A tyrosine stands out on the target, on a loop it shares with a phenylalanine and a proline, beside a stretch of polar and charged helix. The target is a helix-turn-helix transcriptional regulator from Streptomyces, or possibly one domain of it.

Target sequence: MPDRTSRWRRRKPDNSQTEPHSPTPDDHEFLQGLHDIRHLLSGEWTWDVLIALHAQPLLFTELRETIRSQDNTTGWPSRKHHHLQDNPLNRTLRRLQQGELITQSRSSVFPYRTTYELTRAARELLSAAAPLVVWTATHADLLDRARQRRKEDASD

Starting minibinder, 84 residues: SAELWARIDRLEKELDRMYKEAVRHGMSVKPVEALQAELITADNNLEWAEKDGDEELIRRVEEYLTELEKKVERARKEMERANQ

The binder's second helix runs across the site, its third meets the loop at target Phe110, Pro111 and Tyr112, and its first reaches target His83 and Asn87. Each round edits the best binder so far, called the parent, and is compared with it. All structures and binding effects here come from computation, not experiment.

## Round 1

What happens with valine in place of Ile40 and isoleucine in place of Asn45? The modelled interface deteriorates sharply, and the parent stays. Ile40 rests against target Phe60, Asp86 and Asn90, while Asn45 hydrogen-bonds to the backbone of target Tyr112. The variant has no reliable placement. Valine's shorter reach or isoleucine's inability to make that bond could be responsible.

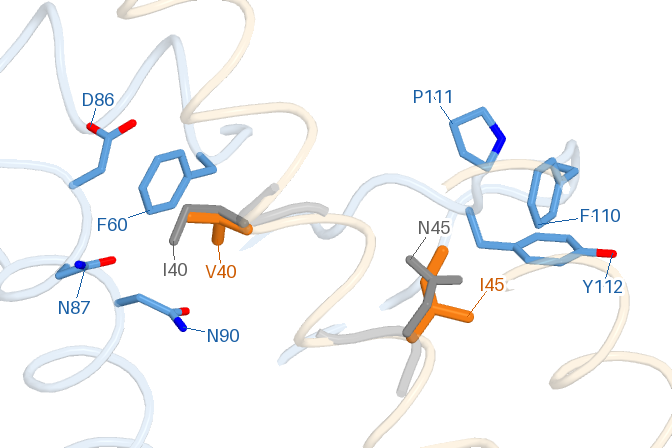
Valine in place of Ile40 and isoleucine in place of Asn45 near target Phe60 and Tyr112, with old side chains gray, new ones orange and target residues blue. In every panel, a dashed line is a polar contact in that particular model; the description keeps to bonds found in a majority of the models.

## Round 2

What about tyrosine in place of Glu3, isoleucine in place of Met27 and threonine in place of Gln36? The modelled interaction is essentially unchanged, so the parent stays. Positions 3 and 27 make no lasting contact either way. Thr36 settles against target Asp86, which glutamine only grazes, but binder Asn44 loses its hydrogen bond to target Tyr116. These effects may cancel.

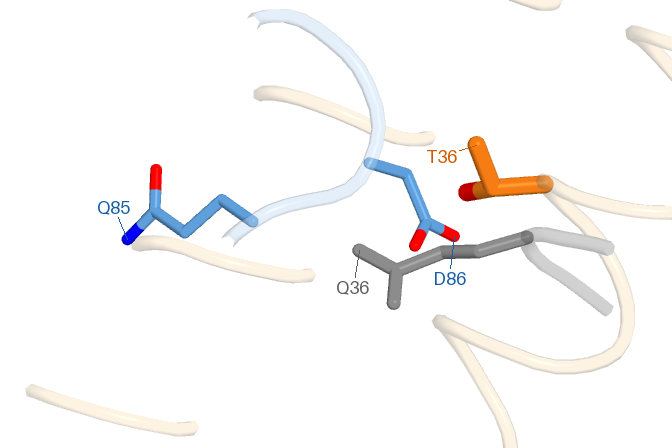
Threonine in place of Gln36, with target Gln85 and Asp86.

## Round 3

How does the binder fare with methionine in place of Gln36, aspartate in place of Ala37 and leucine in place of Trp48? The modelled interaction gets weaker, and the edits are dropped. No dependable pose emerges. Leucine may cover target Ser105 and Arg106 less well than tryptophan, and Asp37 would bring negative charge near target Asp86.

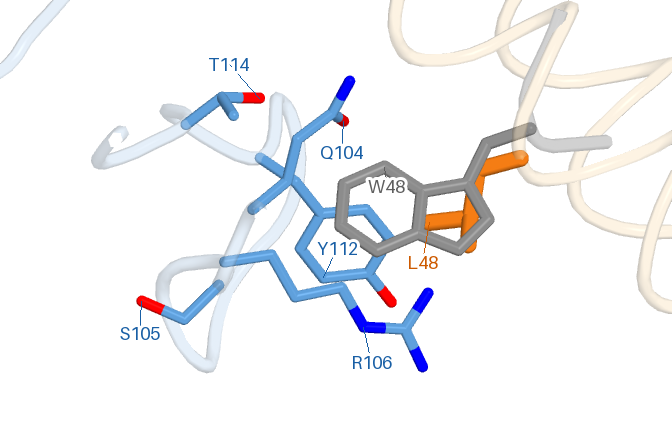
Leucine in place of Trp48, with target Ser105, Arg106 and Tyr112.

## Round 4

What follows from methionine in place of Glu12 and tyrosine in place of Trp48? The modelled interface improves, and this becomes the parent. Met12 still touches target Asn87, without glutamate's hydrogen bond. Tyr48 leaves target Ser105, lies against Arg106 and Tyr112, and hydrogen-bonds to Thr114. Binder Asn45 also gains contact with target Phe110. A ring with a hydroxyl plausibly suits this partly polar surface, though the edits are not tested separately.

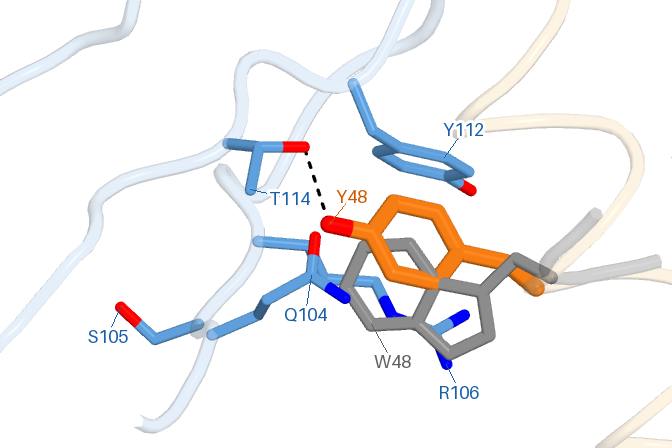
Tyrosine in place of Trp48, with target Arg106, Tyr112 and Thr114.

## Round 5

What comes of leucine in place of Glu14, valine in place of Ala37 and isoleucine in place of Thr41? The modelled interaction gets stronger, and all three carry forward. Position 14 stays clear of the target. Val37 sits against target Thr61, which alanine only brushes, and Ile41 extends the contact with target Pro111 to Arg113. Larger nonpolar side chains probably fill the space along the second helix better.

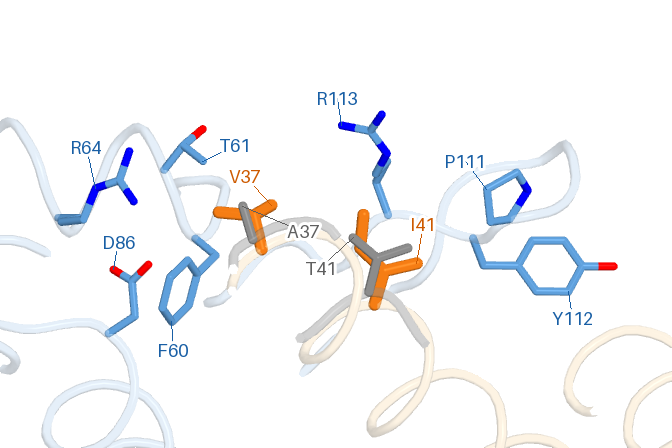
Valine in place of Ala37 and isoleucine in place of Thr41, with target Thr61, Pro111 and Arg113.

## Round 6

Where do asparagine in place of Ile40 and threonine in place of Asp43 lead? The modelled interface deteriorates, and the parent stands. Asn40 keeps target Phe60 but loses Asn90. Thr43 gives up aspartate's hydrogen bond to target Asn90 and salt bridge with Arg94. Losing touch with this target helix may be the cost.

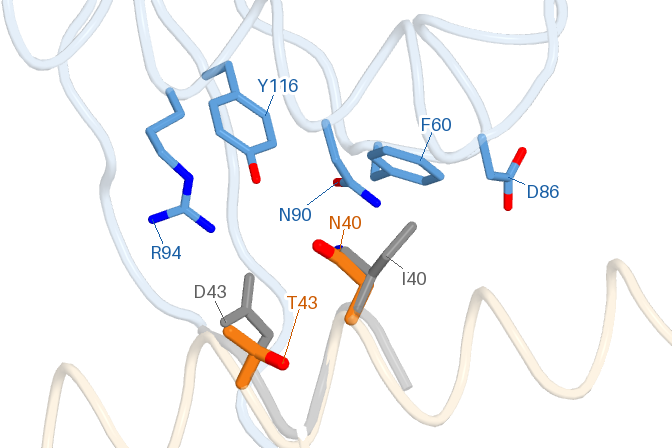
Asparagine in place of Ile40 and threonine in place of Asp43, with target Phe60, Asn90 and Arg94.

## Round 7

What is the effect of threonine in place of Tyr19, aspartate in place of Gln36 and lysine in place of Ile41? The modelled interaction gets weaker, so none is kept. Thr19 loses tyrosine's contact with target Gln85. Asp36 puts negative charge beside target Asp86, and Lys41 positive charge beside target Arg113. Repulsion likely outweighs a new hydrogen bond from binder Asp16 to target Asn87.

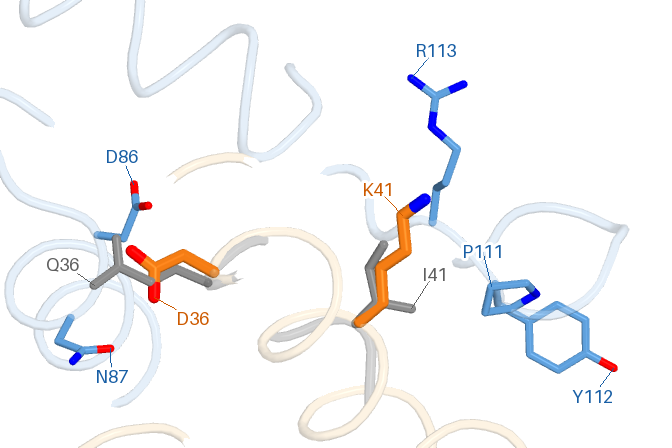
Lysine in place of Ile41 and aspartate in place of Gln36, with target Arg113 and Asp86.

## Round 8

How do valine in place of Asn45 and glutamine in place of Glu47 turn out? The modelled interface deteriorates greatly, and the parent remains. The binder cannot be placed with confidence. Valine's side chain cannot hydrogen-bond to the backbone of target Tyr112, and neutral glutamine cannot replace Glu47's salt bridge with target Arg94. Either loss could matter.

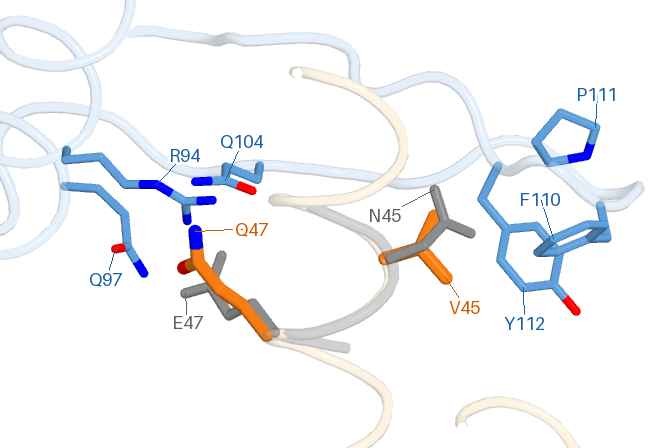
Valine in place of Asn45 and glutamine in place of Glu47, laid onto the parent's pose near target Tyr112 and Arg94.

## Round 9

What happens with arginine in place of Tyr19, alanine in place of Ile41 and glutamine in place of Tyr48? The modelled interaction gets much weaker, and the edits are discarded. Arg19 adds a hydrogen bond to target Gln85, and binder Arg60 one to target Tyr112. However, Ala41 hardly reaches target Pro111 and Arg113, and Gln48 keeps only target Arg106. Binder Asn44 loses its hydrogen bond to target Thr114, and binder Asp52 its salt bridge with Arg106. The new bonds apparently cannot offset these losses.

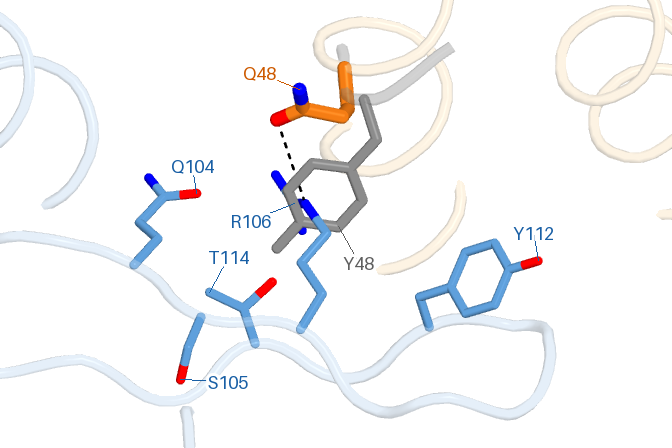
Glutamine in place of Tyr48, with target Arg106, Tyr112 and Thr114.

## Round 10

What about serine in place of Asp16 and phenylalanine in place of Lys51? The modelled interface deteriorates, leaving the parent as it is. Position 16 loses a faint contact with target Gln85, and position 51 another with target Gln97. Such small changes do not explain the result.

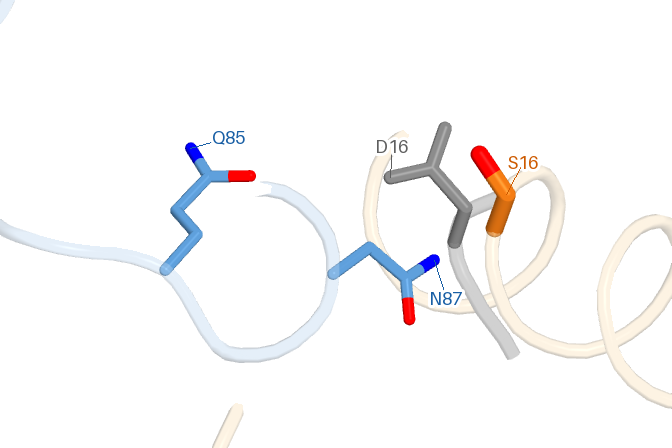
Serine in place of Asp16, with target Gln85 and Asn87.

## Round 11

What results from lysine in place of Tyr48, phenylalanine in place of Leu57 and tyrosine in place of Arg60? The modelled interaction gets far weaker, and the parent stays. The variant's position is uncertain. Lysine would remove a ring and bring positive charge near target Arg106. The other new rings might crowd target Phe110, which binder Leu57 and Arg60 already cover.

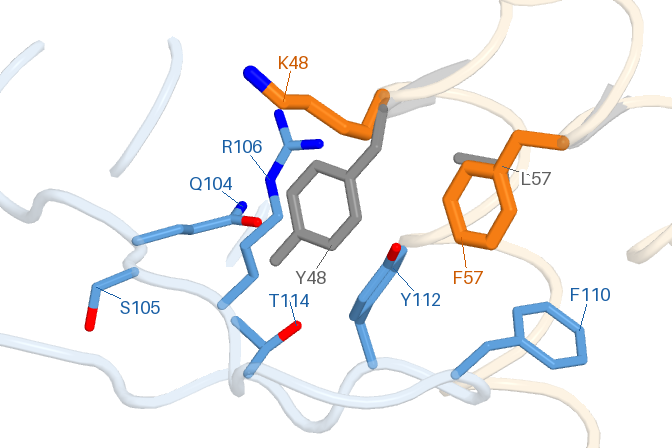
Lysine in place of Tyr48 and phenylalanine in place of Leu57, laid onto the parent's pose near target Arg106, Phe110 and Tyr112.

## Round 12

How does the design respond to glycine in place of Ile41, alanine in place of Leu57 and methionine in place of Tyr64? The modelled interface deteriorates severely, and nothing carries forward. No trustworthy pose is found. Together the original side chains enclose the target loop from Phe110 to Arg113, so shrinking them probably uncovers it. Glycine may also destabilize the binder's helix.

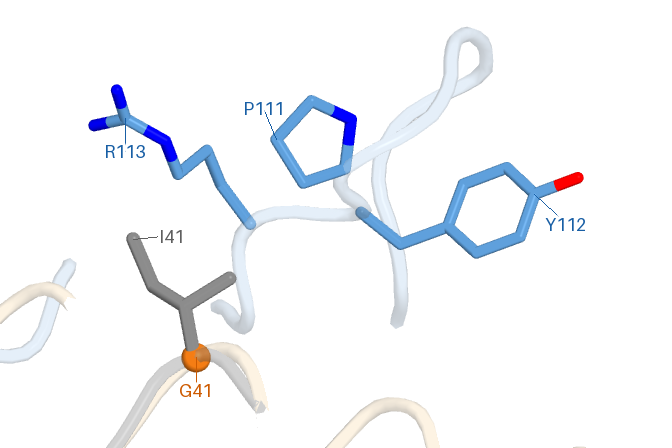
Glycine in place of Ile41, laid onto the parent's pose near target Pro111 and Arg113.

## Round 13

What do leucine in place of Val37 and leucine in place of Tyr48 do? The modelled interaction gets much weaker, so the parent is kept. Leu37 touches target Phe60 as well as Thr61. Leu48 still meets target Arg106 and Tyr112 but cannot hydrogen-bond to Thr114, and binder Asn44 loses its bond there too. This suggests nonpolar contact alone is insufficient at 48, although Leu37 may share the blame.

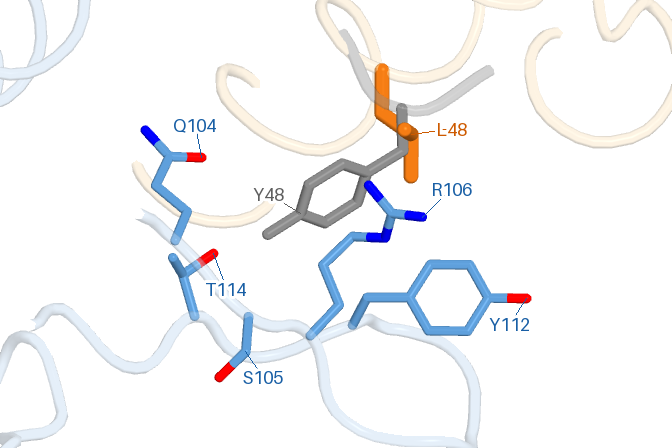
Leucine in place of Tyr48, with target Arg106, Tyr112 and Thr114.

## Round 14

What follows from alanine in place of Asp43, arginine in place of Glu47 and glutamine in place of Leu57? The modelled interface deteriorates sharply, and the edits are set aside. The binder finds no convincing placement. Target Arg94 would lose its acidic partners and face another arginine, while polar glutamine probably suits the rings of target Phe110 and Tyr112 poorly.

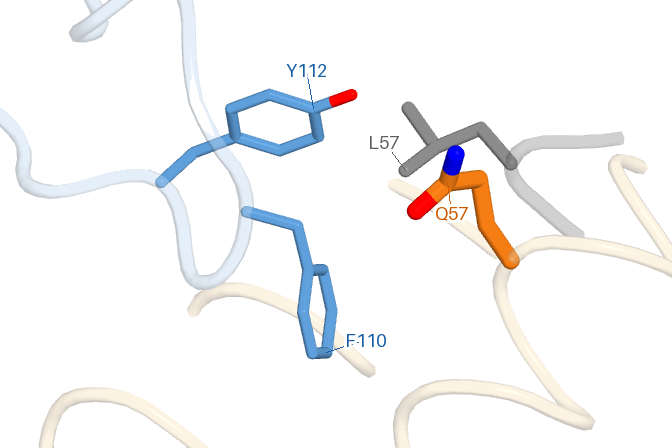
Glutamine in place of Leu57, with target Phe110 and Tyr112.

## Round 15

Where do alanine in place of Glu47, lysine in place of Tyr48 and phenylalanine in place of Leu57 lead? The modelled interaction gets far weaker, and the parent holds. Phe57 retains leucine's partners, but Ala47 loses target Arg94 and Lys48 only skims target Arg106. The bonds from binder Asn44 to target Thr114 and binder Asp52 to target Arg106 also vanish, making positions 47 and 48 the likelier causes.

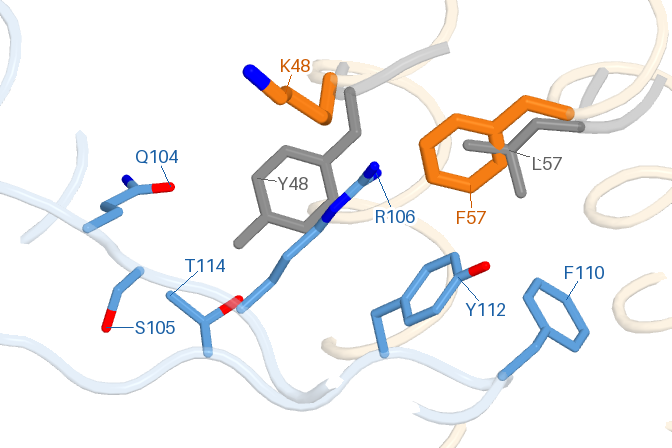
Lysine in place of Tyr48 and phenylalanine in place of Leu57, with target Arg106, Phe110 and Tyr112.

## Round 16

What comes of glutamate in place of Met12 and methionine in place of Asp43? The modelled interface improves, making this the new parent. The restored Glu12 only brushes target Asn87. Met43 trades aspartate's bonds to target Asn90 and Arg94 for light contact. The contacts do not explain the gain, but they show that this design can do without the salt bridge at 43.

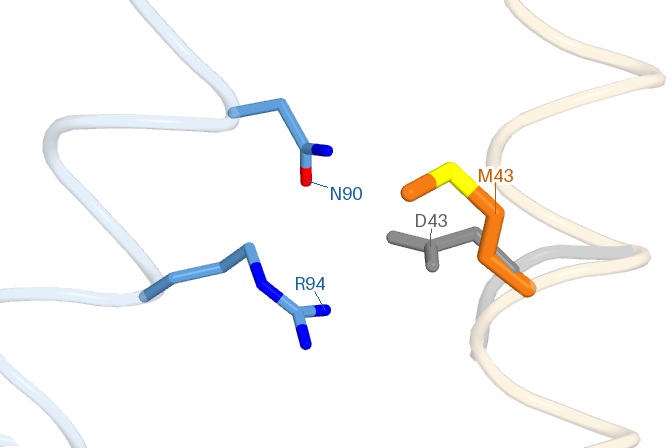
Methionine in place of Asp43, with target Asn90 and Arg94.

## Round 17

How do glutamine in place of Tyr19 and threonine in place of Val37 fare? The modelled interaction gets weaker, and neither is kept. Gln19 scarcely reaches target Gln85. Thr37 exchanges valine's contact with target Phe60 and Thr61 for hydrogen bonds to target Arg64 and Asp86, and binder Ile40 now meets Asp86 too. The new bonds may not repay the lost packing, since polar groups must shed water to pair.

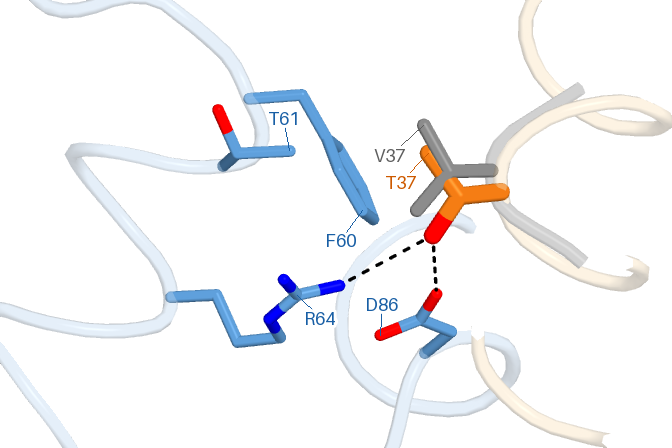
Threonine in place of Val37, with target Phe60, Thr61, Arg64 and Asp86.

## Round 18

What happens with threonine in place of Gln36, lysine in place of Arg60 and leucine in place of Ala75? The modelled interface holds about level, and the parent stays. Thr36 keeps the contact with target Asp86, Lys60 keeps that with target Phe110, and position 75 remains out of contact. Binder Ile41 slips off target Pro111 at no evident net cost.

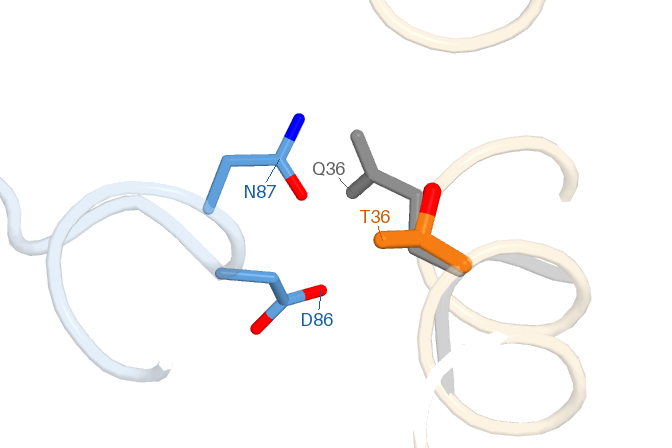
Threonine in place of Gln36, with target Asp86 and Asn87.

## Round 19

What about threonine in place of Gln36, aspartate in place of Glu47 and lysine in place of Arg60? The modelled interaction shows no clear change, so the parent is retained. Positions 36 and 60 keep their partners, and Asp47 preserves the salt bridge with target Arg94. Charge seems to matter more than length at 47.

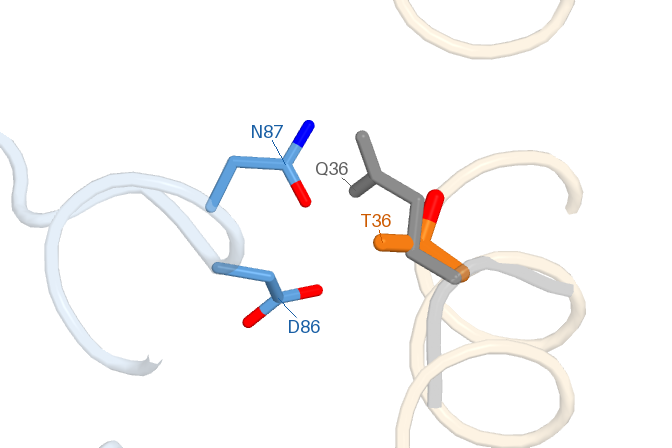
Threonine in place of Gln36, beside target Asp86 and Asn87.

## What the target wants

The best design comes from round 16, with a confidently modelled interface and a predicted interaction far stronger than at the start. It carries Leu14, Val37, Ile41, Met43 and Tyr48.

Final sequence: SAELWARIDRLEKLLDRMYKEAVRHGMSVKPVEALQVELIIAMNNLEYAEKDGDEELIRRVEEYLTELEKKVERARKEMERANQ

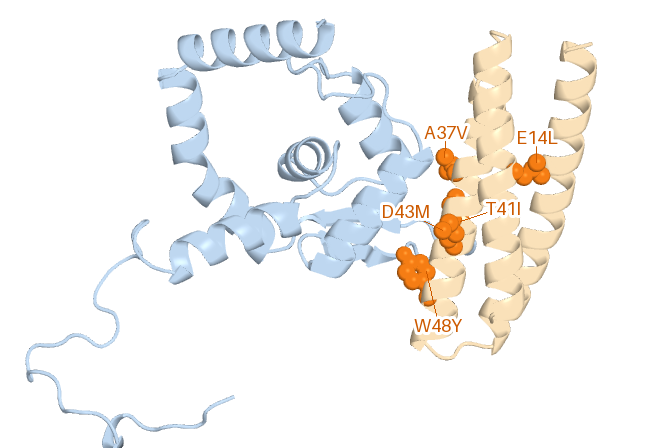
The final complex, with the target pale blue, the binder pale orange and side chains that differ from the start as orange spheres.

Because edits come in groups, individual preferences remain inferences. The predictions favor a second helix with branched nonpolar side chains: Val37 and Ile40 against target Phe60, and Ile41 against target Pro111 and Arg113. Farther along, they favor Asn44 bonding to target Thr114 and Tyr116, Asn45 bonding to the backbone of target Tyr112, and Tyr48 offering both a ring and a hydroxyl. Acids at binder positions 47 and 52 pair with target Arg94 and Arg106, and binder Glu33 with target Arg68.

On the third helix, Leu57, Tyr64 and a long side chain at 60 cover target Phe110, while Tyr19 on the first meets target Gln85. Binder position 36 accepts glutamine or threonine, and 43 need not be acidic.

The predictions argue against placing like charges beside target Asp86, Arg94, Arg106 or Arg113, shrinking the side chains around the target's aromatic loop, and giving up Asn45, the acid at 47 or the tyrosine at 48.